Designing a minibinder against a putative phage-like protein

An aspartate stands out among the greasy side chains of an exposed strand in the target, a putative phage-like protein from Alphaproteobacteria. A 75-residue minibinder is built against this strand and the surface around it. Every structure and effect on binding described here is a prediction model's presumably reasonable guess, not a measurement.

Target sequence: MIDELGLAHARSRIDLAVFNGHLHGYEIKSAADTLGRLPRQLATYMGALQKLTLVVATRHLEAAAAIAPEWCGMTEIVEGPRGGITFTSHRRARVNPGLDPFMLAHLLWHPEAQNLLRARGASNADVNAPRVRLYRVLADEVPVRELAPAIKAAMASRTRWRDHPQPL

Starting binder: MSLKEILRIFSELADLVEELKRLEEELAKDPGDEDLRRRIEEVKERIRRTRRRLQDRIEEFNENNGGEQVFMFIQ

The predicted pose of the binder on its target:
Amino acid sequence: MIDELGLAHARSRIDLAVFNGHLHGYEIKSAADTLGRLPRQLATYMGALQKLTLVVATRHLEAAAAIAPEWCGMTEIVEGPRGGITFTSHRRARVNPGLDPFMLAHLLWHPEAQNLLRARGASNADVNAPRVRLYRVLADEVPVRELAPAIKAAMASRTRWRDHPQPL
Amino acid sequence: MSLKEILRIFSELADLVEELKRLEEELAKDPGDEDLRRRIEEVKERIRRTRRRLQDRIEEFNENNGGEQVFMFIQ
Repeated sequence: MIDELGLAHARSRIDLAVFNGHLHGYEIKSAADTLGRLPRQLATYMGALQKLTLVVATRHLEAAAAIAPEWCGMTEIVEGPRGGITFTSHRRARVNPGLDPFMLAHLLWHPEAQNLLRARGASNADVNAPRVRLYRVLADEVPVRELAPAIKAAMASRTRWRDHPQPL
Repeated sequence: MSLKEILRIFSELADLVEELKRLEEELAKDPGDEDLRRRIEEVKERIRRTRRRLQDRIEEFNENNGGEQVFMFIQ
């Protein structure tokens, strides 16, 4: 979902996310893919990820590097002589200077955001506020260094919960 | 070590998805082509196996790496 400020939320659109000190997204562009949507995809991820690495086939390397901001990492998918795949790092990801705590907060599902605020002693009015105000309060009141680990914990709980049979 | 393996499997999955797309476009031009339909089902089955393999490796990675966690986002 893209909010009314024209910023994309990182709802399930990035291919993979890795938490290791930072929320680090990975977007894969294989040889069969095109880069036509890459500028829009980057705009979608801008603000919601602490780091982003593009993992691209060799034929895409030059064009992707020209499109991607300097803070994005760049990893090449290299096809070996026997058809196997290896990876070559061309540029390490840096912390996203345009990180928007409001967009980062939207990585939490609504109940998870409510629970985080409740655990921090927020008023019932804030916890039950309309969604836009709820996430604004969360972004304003919870520092990124605390918000990112909370998102990691929430996502880990979703994965464990998936081991149980269920409707959703 | 395991992150590179996860990326490798994801890259294989992406290639299979693109192949399926091409085959489906070809079938639309000749809907009665039984060979294309058979090929499409074979590619679909390989996609299902590859997706399952990817999920299994992510789960193994997360079980063995308490400090580092990987999540696949459904598109």

A short binder strand and the tail after it run alongside the target strand, with backbone hydrogen bonds joining binder Q69, F71 and F73 to target F19, A17 and the aspartate, D15. The binder's first helix lays L3, L7 and F10 across a hydrophobic patch formed by target L16, V18, Y26, I28 and F87. Each design is made from, and compared with, the best so far, called the parent.

Design 1. With S11Q/E68L, the binder ranks far worse. Binder S11 originally grazes target I77 and I85, while binder E68, in a loop, rests against target V18 and N20. Glutamine may be too large for its slot, but the edited binder cannot be placed reliably, so the cause is uncertain.

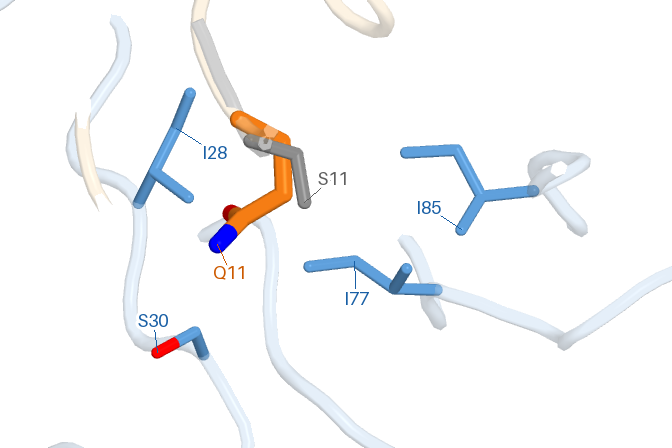
Binder edit S11Q, with the old side chain gray, the new one orange, and target I28, S30, I77 and I85 blue. Only one of the repeated predictions is pictured each time, with dashes for its possible hydrogen bonds; a bond that most other predictions lack is treated as absent in the text.

Design 2. K4R/Q69L/Q75I is expected to reduce affinity. Binder R4 adds a hydrogen bond to the backbone of target F87, and L69 keeps the strand pairing while reaching target K152 and A156. At the binder's tip, I75 trades a hydrogen bond with target D15 for contact with target Y45. That polar loss may contribute; the added contacts do not rescue the design.

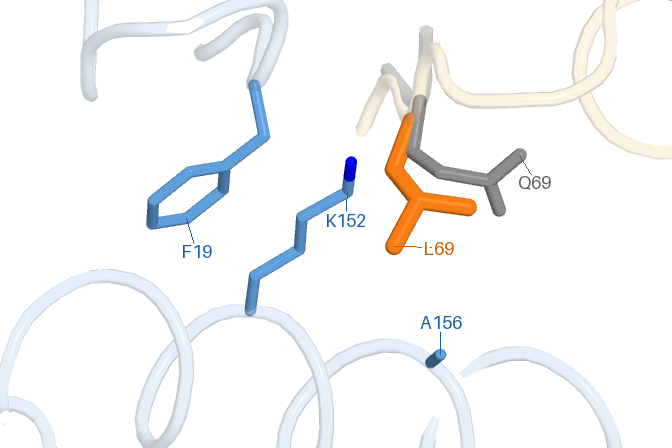
Binder edit Q69L beside target F19, K152 and A156.

Design 3. F10K/Q75T leaves the ranking about level, and the parent stands. Binder K10 gives up target L16 but forms a salt bridge with target D15, to which binder T75 offers no hydrogen bond. The gain and losses may cancel.

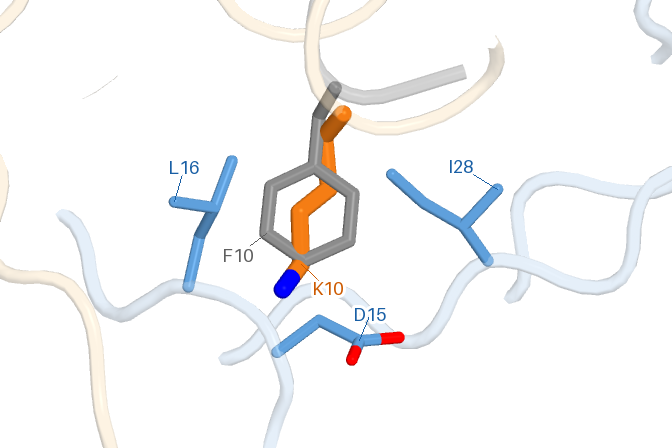
Binder edit F10K with target D15, L16 and I28.

Design 4. The modelled interface deteriorates with Q69E/I74L. Binder E69 retains its backbone bond to target F19 and meets target K152, while position 74 stays peripheral. Binder K21 now lies near target R37, a possible repulsion, but the contacts offer no clear explanation.

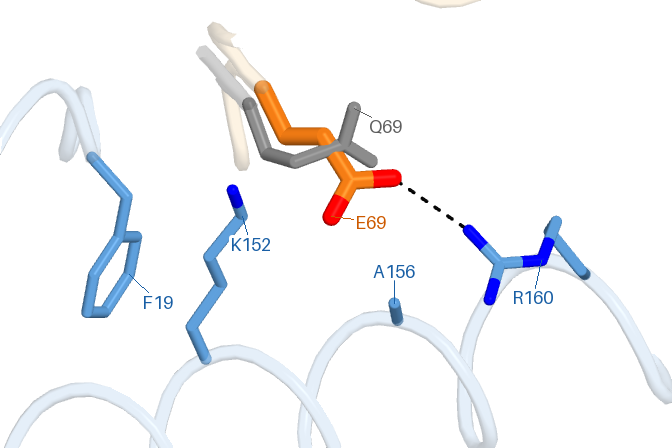
Binder edit Q69E near target F19, K152, A156 and R160.

Design 5. A binder carrying F10H/I58L is less likely to bind, by the model. Like lysine, histidine at binder position 10 loses target L16, but it makes no salt bridge in return, which may explain the difference. Position 58, in the second helix, only brushes target L16 with either side chain.

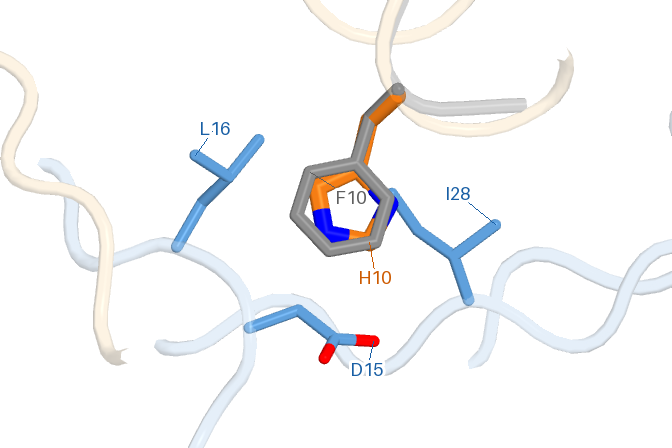
Binder edit F10H with target D15, L16 and I28.

Design 6. K4E/F10M ranks better and becomes the parent. Binder E4 still lies against target F87, and M10 retains target D15, L16 and I28. On the binder strand, contact with target L16 passes from M72 to V70. Flexible methionine may fit the patch more comfortably than a rigid ring, although its effect cannot be separated from the charge reversal at position 4.

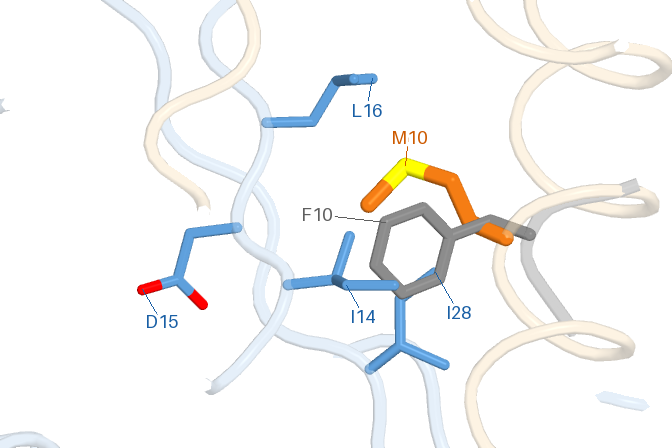
Binder edit F10M among target I14, D15, L16 and I28.

Design 7. R8V/F73V is expected to reduce affinity. Binder V8 keeps target F87 but loses target I85, including the arginine's hydrogen bond to that residue's backbone. Binder V73 preserves the backbone bond to target D15 yet no longer reaches target L16, A17 or M155. Valine is probably too short at one or both sites.

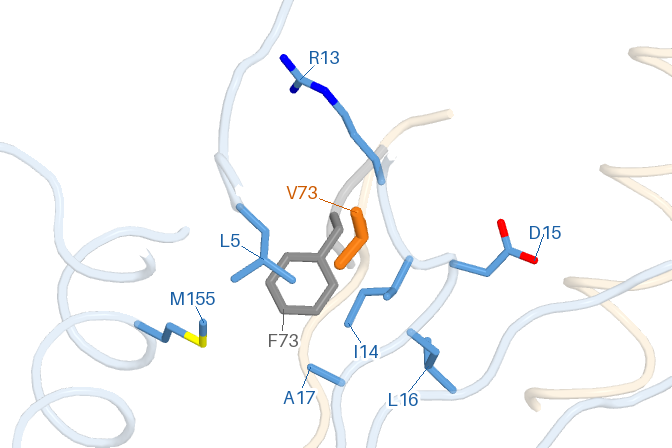
Binder edit F73V with target I14, D15, L16, A17 and M155.

Design 8. Predicted binding is essentially unchanged by A14S/R51K/F71Y, and the edits are not kept. Binder S14 gains a hydrogen bond to target S30, while K51 makes no lasting contact. Binder Y71 preserves the phenylalanine's interactions and adds target F19. A new hydrogen bond can be worth little when it merely replaces bonds to water.

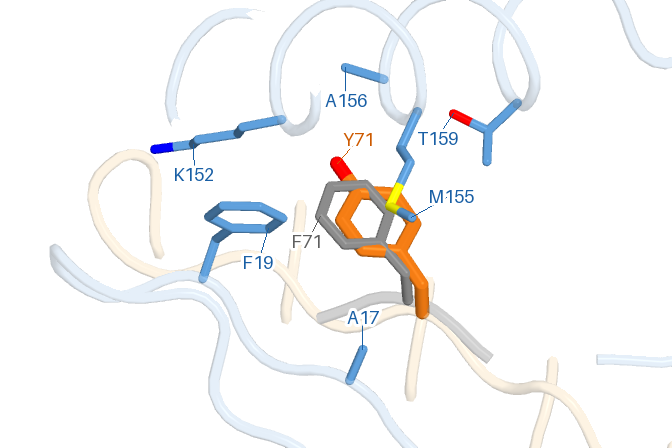
Binder edit F71Y beside target A17, F19, M155 and A156.

Design 9. With L3F/A14L/E18I, the modelled interface improves, and all three edits carry forward. Binder F3 presents a larger surface to target V18 and Y26, and L14 reaches target I28, which alanine did not. Binder I18 stays against target A32 and D33 but removes a negative charge from beside that aspartate. Fuller hydrophobic contact and relief of repulsion are both plausible causes.

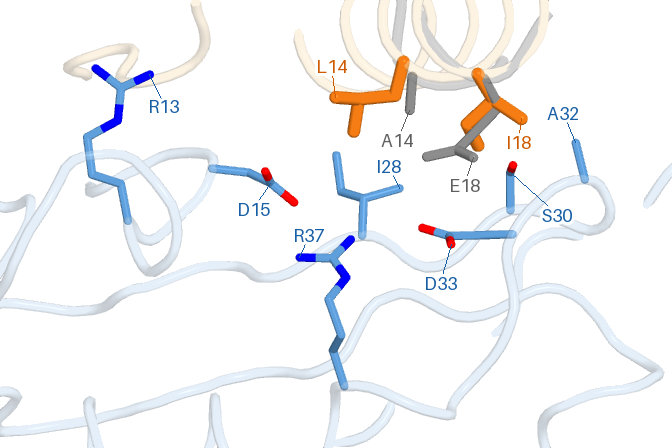
Binder edits E18I and A14L with target I28, S30, A32 and D33.

Design 10. E24R/Q75D ranks about the same, so the parent is retained. Binder position 24 has no settled target partner before or after. Binder D75 turns a glancing contact with target R13 into a salt bridge, perhaps too exposed at the chain's end to matter.

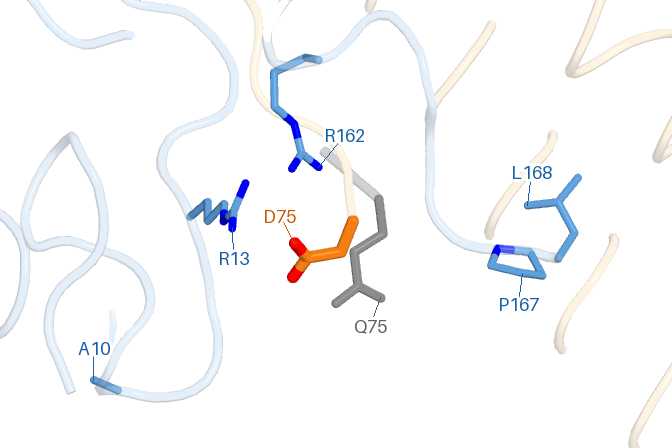
Binder edit Q75D near target A10, R13 and P167.

Design 11. M10T/M72H is expected to enhance affinity and gives the next parent. Binder T10 holds target L16 and I28 while withdrawing from target D15. Binder H72 only skims the target strand, where methionine lay against target L16 and L168, and binder F73 gains target L7. The helix and tail may settle more easily, but the thinner contacts at the edited sites do not themselves explain the gain.

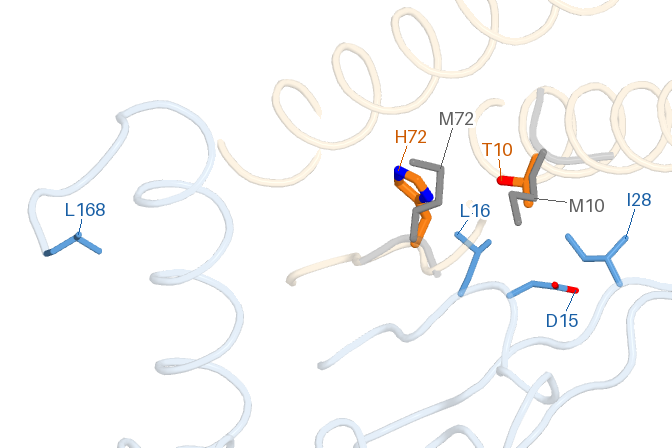
Binder edits M10T and M72H with target D15, L16, I28 and L168.

Design 12. L14I/Q55L/Q75W ranks worse. Binder I14 keeps target I28 and also meets target D15, L55 reaches target R162, and W75 hardly engages. Elsewhere, binder F71 loses target F19, binder F73 loses target L7, and binder E68 loses its hydrogen bond to target N20. Greasy contacts with charged residues may be poor compensation.

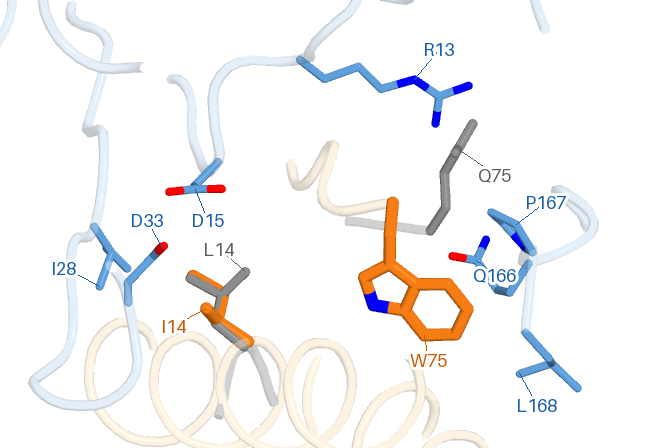
Binder edits Q75W and L14I with target R13, D15 and I28.

Design 13. F71Y/Q75D makes no appreciable difference to the ranking and is set aside. Binder Y71 exchanges target A156 for W161, and D75 again pairs with target R13, while binder Q69 and F73 lose target K152 and M155, respectively. As in designs 8 and 10, neither edit shows an advantage.

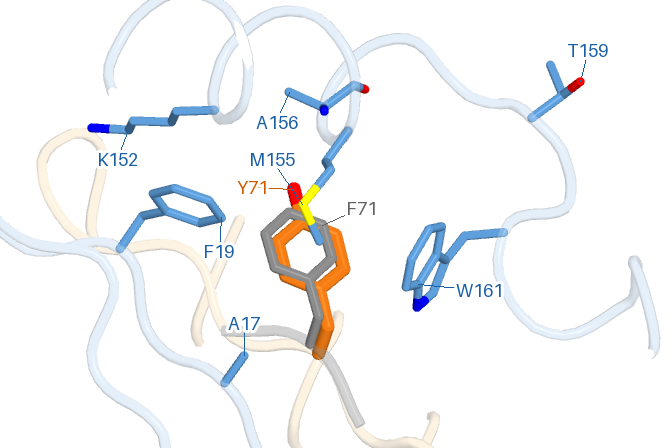
Binder edit F71Y among target F19, M155, A156 and W161.

Design 14. By the model, F3S/I18F is far less likely to bind. Serine at binder position 3 abandons target L16, V18 and Y26, and binder F18 keeps target A32 but not D33. Binder F71 and F73 also lose target F19 and L16, respectively. Uncovering the hydrophobic patch is the likeliest cause, though the bulky ring at 18 may share responsibility.

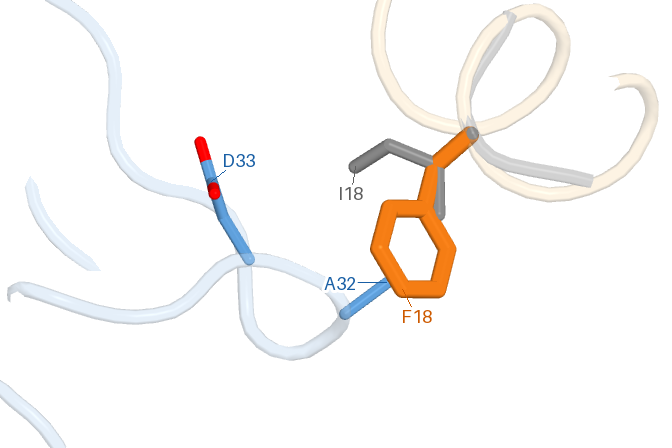
Binder edit I18F beside target A32 and D33.

Design 15. Under L14Q/E68K, the modelled interface deteriorates. Binder Q14 still touches target I28 and adds hydrogen bonds to the target backbone at I28 and S30. Binder K68 lacks glutamate's hydrogen bond to target N20, and binder F73 slips off target L16. The new bonds may not repay these losses and the cost of stripping water from an amide.

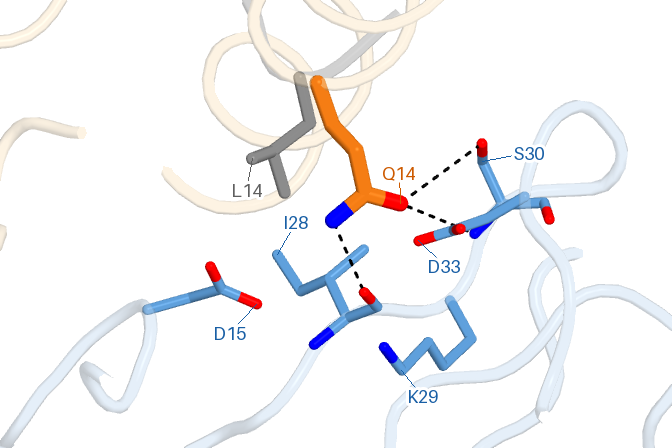
Binder edit L14Q with target I28, K29 and S30.

Design 11 is the best overall. It carries L3F/K4E/F10T/A14L/E18I/M72H, ranks far better than the starting binder, and has a confidently predicted interface.

Final binder: MSFEEILRITSELLDLVIELKRLEEELAKDPGDEDLRRRIEEVKERIRRTRRRLQDRIEEFNENNGGEQVFHFIQ

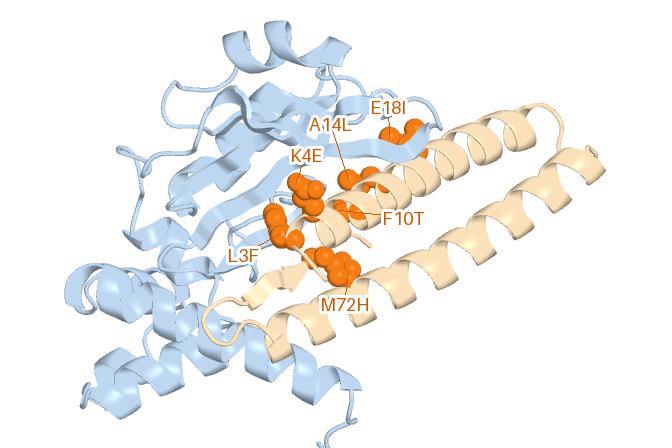
The final complex, with the target pale blue, the binder pale orange, and side chains that differ from the start as orange spheres.

For this target, the predictions favor a paired strand beside a largely hydrophobic helix face, although no edit is tested alone. Binder positions 69, 71 and 73 supply backbone bonds to target F19, A17 and D15. Aromatic rings at 71 and 73 reach target M155, with tyrosine apparently tolerated at 71, and glutamate at 68 bonds to target N20.

On the binder helix, the model prefers a large hydrophobic residue at 3 over target L16, V18 and Y26, arginine at 8 for the backbone of target I85, and threonine or methionine at 10 against target L16 and I28. Leucine at 14 covers target I28, and uncharged isoleucine at 18 suits target A32 and D33. The predictions argue against shrinking binder positions 3, 8 or 73, suggest caution in enlarging 11 or replacing E68 or Q69, and show little reward for a salt bridge at the binder's tip.